Q: What surface of the target does the binder cover?

A: A patch of helices, strands and connecting loops on an archaeal winged helix-turn-helix transcriptional regulator. All structures and binding outcomes here are computed, not measured.

Q: The binder is a nanobody, numbered sequentially along its chain rather than by an antibody scheme.

Target: MSSFSGLPKFVTSSEVRRKLLGHLAKEAMTPTELASIEKKHISHVSRALAELKAQGLVEPVFAQSREKYYRATHHGLSLYQSVLNSPK

Starting nanobody: QVQLVESGGGSVQAGGSLRLSCAASGSISSIDAMGWFRQAPGKEREGVAALNTRSGTTYYADSVKGRFTVSLDNAKNTVYLQMNSLKPEDTALYYCAASRIYSIRRLRYKDYDYWGQGTQVTVSA

Modelled complex:
Amino acid sequence: MSSFSGLPKFVTSSEVRRKLLGHLAKEAMTPTELASIEKKHISHVSRALAELKAQGLVEPVFAQSREKYYRATHHGLSLYQSVLNSPK
Amino acid sequence: QVQLVESGGGSVQAGGSLRLSCAASGSISSIDAMGWFRQAPGKEREGVAALNTRSGTTYYADSVKGRFTVSLDNAKNTVYLQMNSLKPEDTALYYCAASRIYSIRRLRYKDYDYWGQGTQVTVSA
Repeated sequence: MSSFSGLPKFVTSSEVRRKLLGHLAKEAMTPTELASIEKKHISHVSRALAELKAQGLVEPVFAQSREKYYRATHHGLSLYQSVLNSPK
Repeated sequence: QVQLVESGGGSVQAGGSLRLSCAASGSISSIDAMGWFRQAPGKEREGVAALNTRSGTTYYADSVKGRFTVSLDNAKNTVYLQMNSLKPEDTALYYCAASRIYSIRRLRYKDYDYWGQGTQVTVSA
């Protein structure tokens, strides 16, 4: 039930975290796909995914092919929609 | 285990409309994507529309954009395909499909785990 008043800033203060969460709110992606789309080294993507996962905003999910995808959690989707709709 | 049952197919003249329904049951909480596919005689199965069941995001094949709308009724666990301005080229067996993931390859049938039996749509000139 607790509210993380710092989570919007946690997302908006990092371009990588914000962009990755934005992608994962729309569709599940592998770290390799995210790295390709964002033109970042896989290590940067993996670190940002770990940070987002630690805050419960994204989660791993396995496809039938056993590829490891990430997707936004319900909380991550709601937070991203909140950030997207905030006046700035 | 997810079961998908389509309904609403039929025959209509060009320019007409039909609404397809796909009722989902079983372990549906694990489903992130639902989509519509079609197969005409002698052709490969092709994706028509997909919907992310968690975010509501939709994606359409170019051939149906502006004419078809996919939607979800969460209370009934039912996905709809509203088909307007139908053309003879839309004649096909239409399938509902579901996947545990809504991936960037939204309309690739190989990514879908569960399939309905199909419902026939026939559009006469």

Is Arg106→Lys, in the binder's CDR3, predicted to weaken or strengthen the association?

A: To strengthen it. The starting design has no reliable modelled position on the target, whereas this variant settles with Lys106 forming a salt bridge to the target's Glu27. Arginine is positive too, so charge alone doesn't explain the gain. This becomes the best design so far.

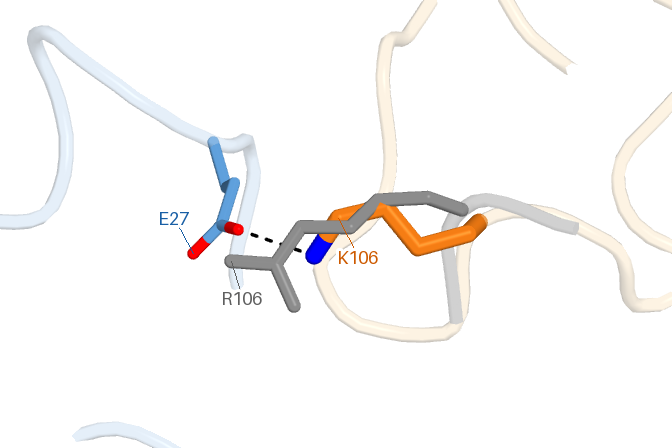
Arg106→Lys beside Glu27, with the old side chain gray, the new one orange and target residues blue. Dashes in these pictures mark polar contacts in a single prediction; the discussion ignores those that don't recur across predictions.

Q: Is predicted binding worse or better with Ile104→Thr, also in CDR3?

A: Much worse. Ile104 rests against the target's Glu27 and Met29, and its backbone hydrogen-bonds to that of Ala28. With threonine, no dependable pose emerges. This arrangement may need the larger nonpolar surface.

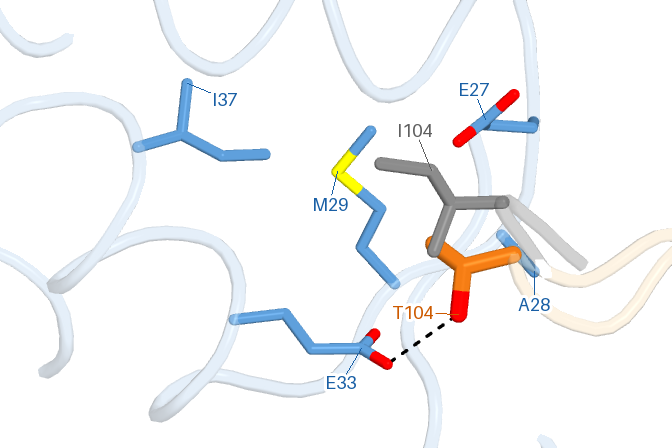
Ile104→Thr near the target's Glu27, Ala28 and Met29.

Q: What's the expected outcome of Arg100→Asn, Ile104→Phe and Arg105→Trp together?

A: A reduction in binding, and the placement becomes uncertain. Besides altering Ile104, this removes two CDR3 arginines. Arg100 hydrogen-bonds to the target's Phe62 backbone, while Arg105 forms salt bridges with Glu33 and Glu67 and a hydrogen bond with Tyr69. No single replacement can be blamed.

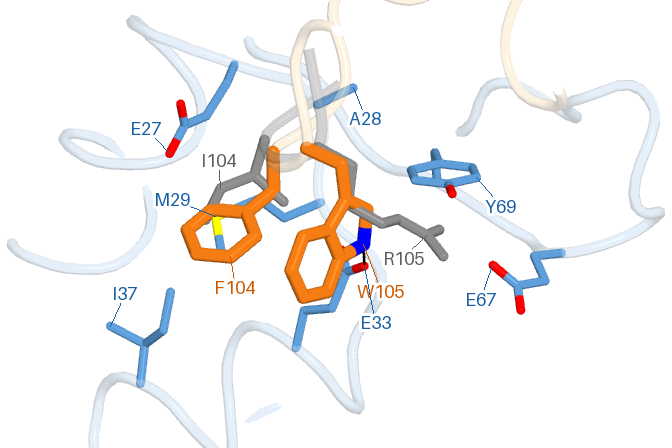
Ile104→Phe and Arg105→Trp near the target's Met29, Glu33, Glu67 and Tyr69.

Q: Evaluate the effect of Arg105→Leu alone on predicted affinity.

A: It decreases sharply, and the binder has no convincing pose. Leucine can make neither of arginine's salt bridges nor its hydrogen bond to Tyr69, which suggests that this acidic spot wants a positive partner.

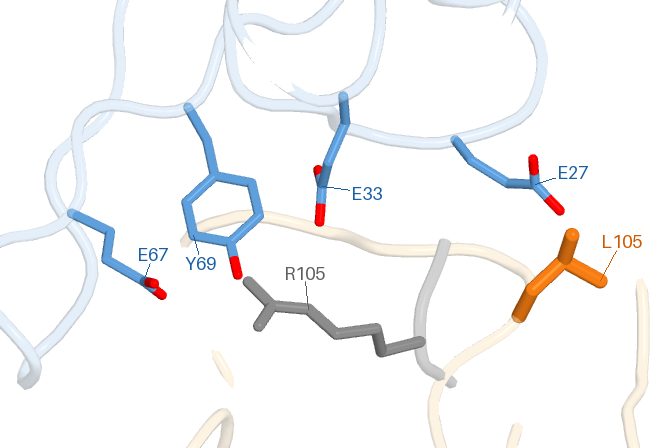
Arg105→Leu laid onto the earlier design's pose, near the target's Glu33, Glu67 and Tyr69.

Q: I need a binder at least as good as the best design so far. Is Ile104→Phe alone expected to clear that bar?

A: Yes, it roughly matches it. The ring keeps isoleucine's contacts and also reaches the target's Glu33 and Ile37, but the binder's Lys106 no longer lies against Glu27. Gain and loss may cancel. Ile104 stays.

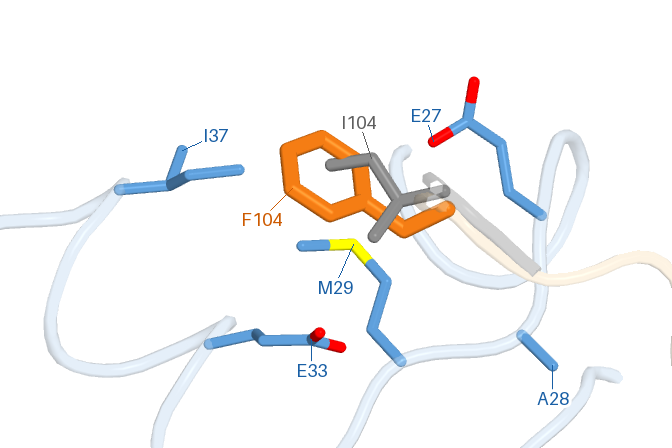
Ile104→Phe among the target's Glu27, Met29, Glu33 and Ile37.

Q: Do Asp32→Leu, Ile101→Val and Lys106→Tyr weaken or strengthen the modelled association?

A: They weaken it greatly, leaving no trustworthy pose. Two salt-bridging side chains go: CDR1's Asp32, paired with the target's Arg71, and Lys106, paired with Glu27. Valine also shortens CDR3's Ile101, which sits against Ala28, Val61 and Tyr69. Any of these could contribute.

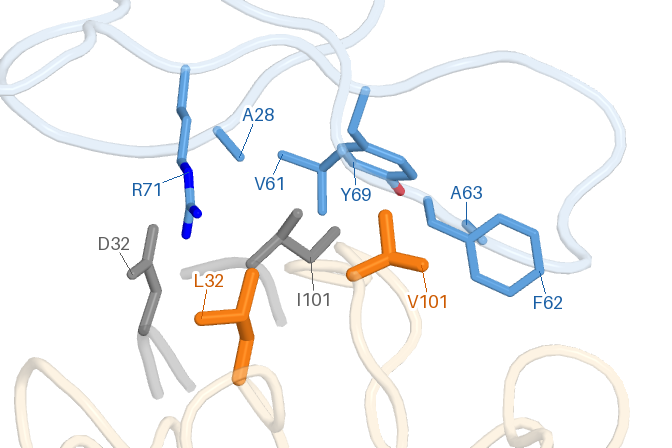
Ile101→Val and Asp32→Leu near the target's Val61, Tyr69 and Arg71.

Q: Is computed binding worse or better with Thr57→Tyr, Lys106→Arg and Leu107→Arg?

A: Better, and the pose shifts. In CDR2, Tyr57 meets the target's Lys26, where threonine has no steady partner. The restored Arg106 lies against Tyr69 instead of pairing with Glu27. Position 107 makes no lasting contact with either side chain.

Elsewhere, the binder's Tyr102 gains Lys26, Ile101 trades Ala28 for Ala63, and the Ile104 backbone hydrogen-bonds to Glu27 instead of Ala28. Arg100 loses a backbone hydrogen bond to Arg71. The credit can't be divided, and all three replacements are carried forward.

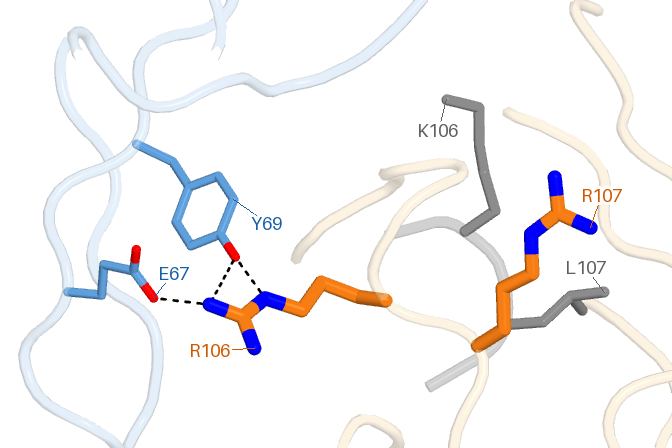
Lys106→Arg and Leu107→Arg near the target's Glu67 and Tyr69, with the old binder laid onto the new pose.

Q: What's the predicted outcome of Ile104→Thr on this design?

A: An improvement, and it is kept. Threonine preserves isoleucine's contact and backbone hydrogen bond with the target's Glu27, and its hydroxyl adds another hydrogen bond to that residue. After the shift, Ile104 no longer leans on Met29, which may be why a replacement that was costly earlier now helps.

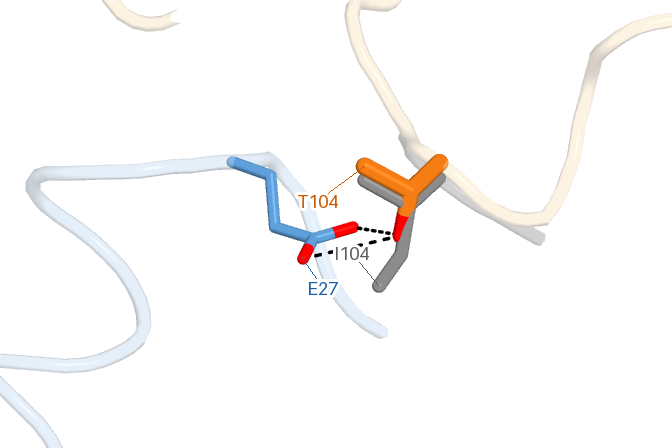
Ile104→Thr beside the target's Glu27.

Q: Evaluate the effect of Arg100→Leu, Ile101→Pro and Tyr102→Gln on expected affinity.

A: It drops steeply, and the pose becomes unreliable. This CDR3 stretch spans much of the site: Arg100 bonds to the target's Phe62 backbone, Ile101 covers Val61, Ala63 and Tyr69, and Tyr102 lies along Lys26 and Glu27, pairing backbones with Ala28. Lost packing or a proline-distorted loop could each be responsible.

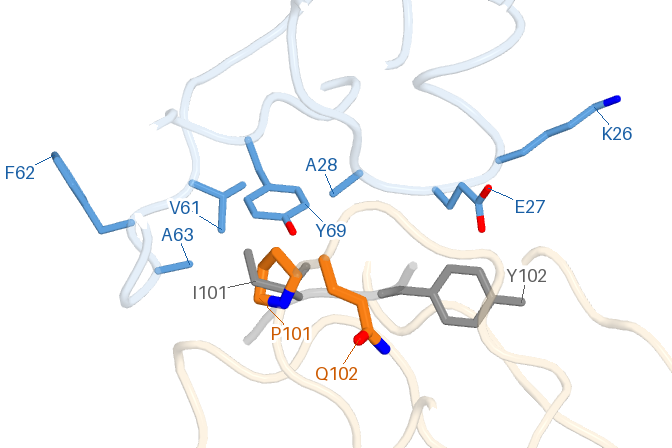
Ile101→Pro and Tyr102→Gln near the target's Lys26, Glu27, Val61 and Tyr69.

Q: Is a variant with Tyr57→Arg, Thr104→Ile and Arg107→Leu predicted to at least equal the best design so far?

A: No, it falls far short. Arg57 still touches the target's Lys26, but sets one positive charge beside another. Ile104 touches Glu27 and Met29 without threonine's hydrogen bonds, and position 107 still has no steady partner. The binder's Arg54 loses contact with Arg71, and Arg106 with Tyr69. New salt bridges from Arg105 to Glu67 and Arg106 to Glu27 evidently don't compensate.

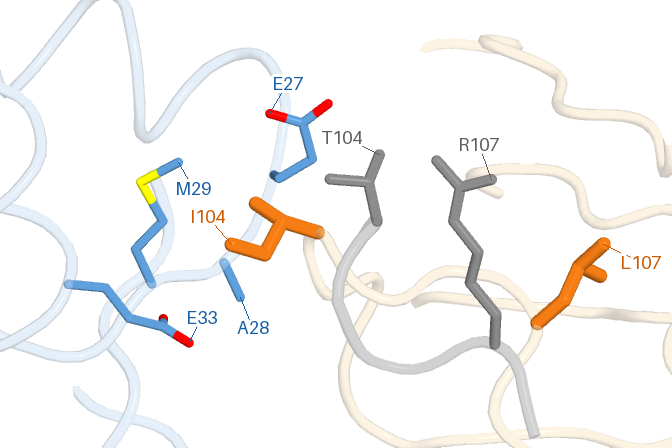
Thr104→Ile and Arg107→Leu near the target's Glu27 and Met29.

Q: Does Asp32→Glu weaken or strengthen the predicted association?

A: It weakens it greatly. Glutamate keeps the salt bridge with the target's Arg71, but the binder's Arg54, in CDR2, loses its contact with that residue. The extra methylene may disturb a tight cluster, so length seems to matter as well as charge.

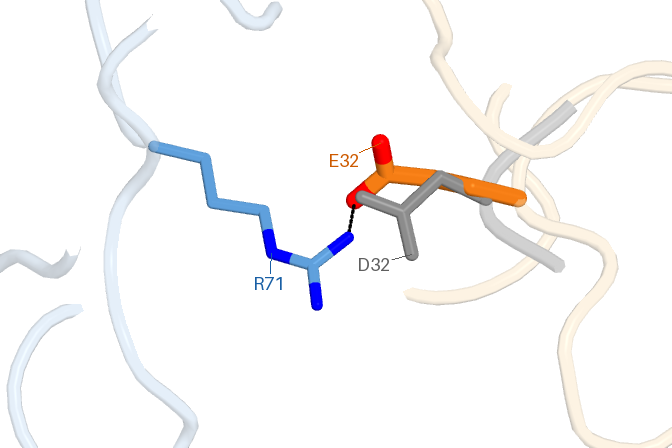
Asp32→Glu beside the target's Arg71.

Q: Is modelled binding worse or better with Tyr57→Glu?

A: Far worse. Glutamate still touches the target's Lys26 but forms no salt bridge, despite the opposite charge. The contacts don't explain so large a loss, though tyrosine's flat ring may suit the lysine's hydrocarbon stem better.

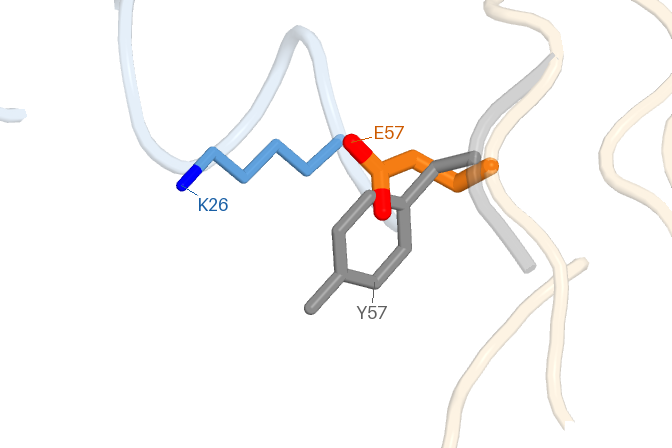
Tyr57→Glu beside the target's Lys26.

Q: What's the computed binding outcome of Tyr57→Trp, Ile101→Asp and Arg105→Leu?

A: A large reduction, with no credible placement. A bulkier ring replaces the one at the target's Lys26, a charge replaces the nonpolar contact with Val61, Ala63 and Tyr69, and the arginine now resting against Glu33 is gone. Tryptophan's own effect can't be separated out.

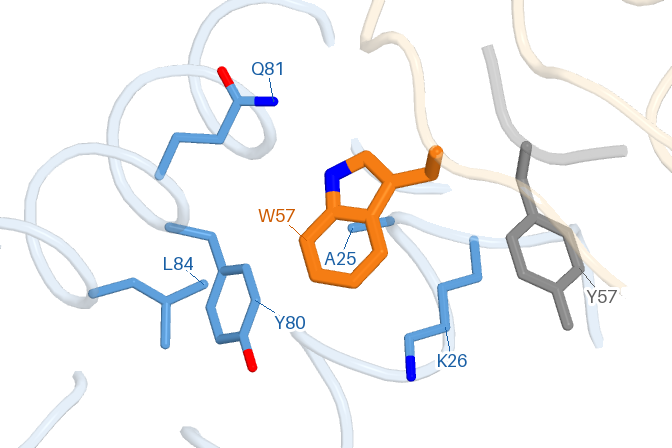
Tyr57→Trp near the target's Ala25, Lys26 and Tyr80.

Q: Evaluate the effect of Arg100→Glu on predicted affinity.

A: There is no discernible effect. The hydrogen bond to the target's Phe62 backbone disappears, glutamate only grazes Val61, Ala63 and Arg71, and the binder's Ile101 loses Val61. Tolerating a charge reversal suggests that this side chain contributes little. The best design so far keeps Arg100.

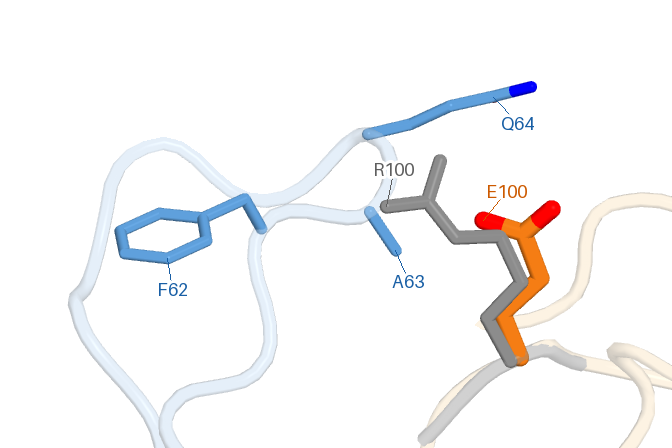
Arg100→Glu near the target's Phe62, Ala63 and Gln64.

Q: Is Asp32→Val expected to do at least as well as the best design so far?

A: No, it falls well short, and the binder's position is left in doubt. Valine cannot form aspartate's salt bridge with the target's Arg71, which supports the idea that this pair anchors the interface.

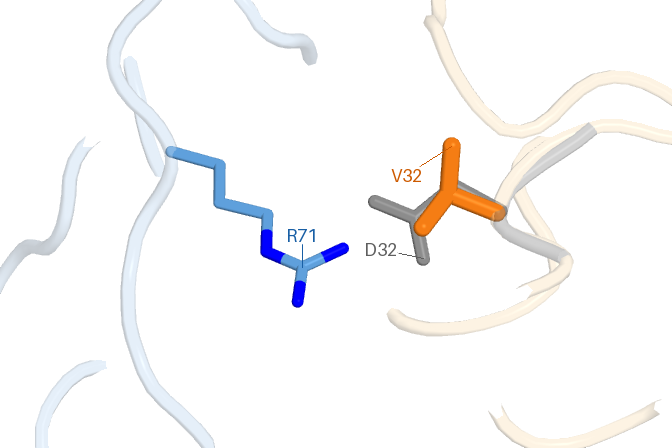
Asp32→Val laid onto the earlier design's pose, beside the target's Arg71.

Q: Are Asp32→Asn, Tyr57→Ile and Arg105→Tyr predicted to weaken or strengthen the association?

A: To weaken it severely, with no settled pose. Asparagine keeps aspartate's size but drops the charge facing the target's Arg71, isoleucine removes the ring at Lys26, and tyrosine removes the positive charge near Glu33. The loss fits earlier results at all three positions without singling one out.

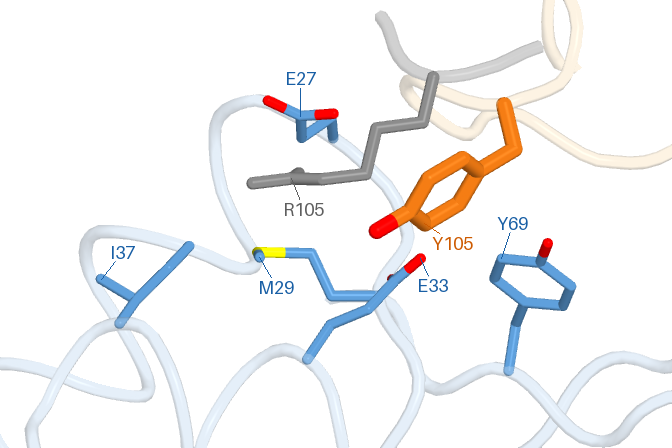
Arg105→Tyr laid onto the earlier design's pose, near the target's Glu33, Ile37 and Tyr69.

Q: Which design comes out best overall?

A: The one carrying Thr57→Tyr, Ile104→Thr and Leu107→Arg, with position 106 back at arginine. It is predicted to bind far better than the start, though its modelled interface is only moderately certain.

Final nanobody: QVQLVESGGGSVQAGGSLRLSCAASGSISSIDAMGWFRQAPGKEREGVAALNTRSGYTYYADSVKGRFTVSLDNAKNTVYLQMNSLKPEDTALYYCAASRIYSTRRRRYKDYDYWGQGTQVTVSA

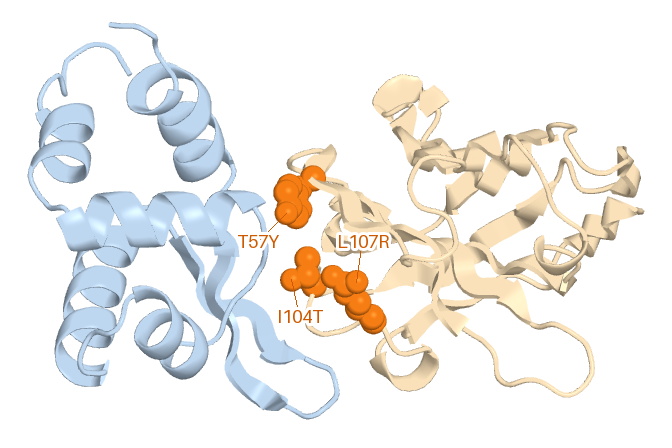
The final complex, with the target pale blue, the binder pale orange and side chains that differ from the start as orange spheres.

Q: What does this target want from a binder?

A: The predictions favor a short acidic side chain, Asp32, at the target's Arg71, with the binder's Arg54 alongside, hydrogen-bonding to the Ala72 backbone. At Lys26 they favor Tyr57, with Asn52 bonding to the lysine's backbone. In CDR3 they favor a small hydrogen-bond donor at 104 facing Glu27 in the final pose, and a positive Arg105 near Glu33. Nonpolar Ile101 and aromatic Tyr102 also carry the interface, though neither is varied alone. Arg106 rests on Tyr69, position 100 tolerates a charge reversal, and 107 makes no steady contact.

They argue against lengthening or neutralizing Asp32, putting a charge at 57, or making 105 nonpolar. And as position 104 shows, a side chain's predicted value in one pose may not carry over to another.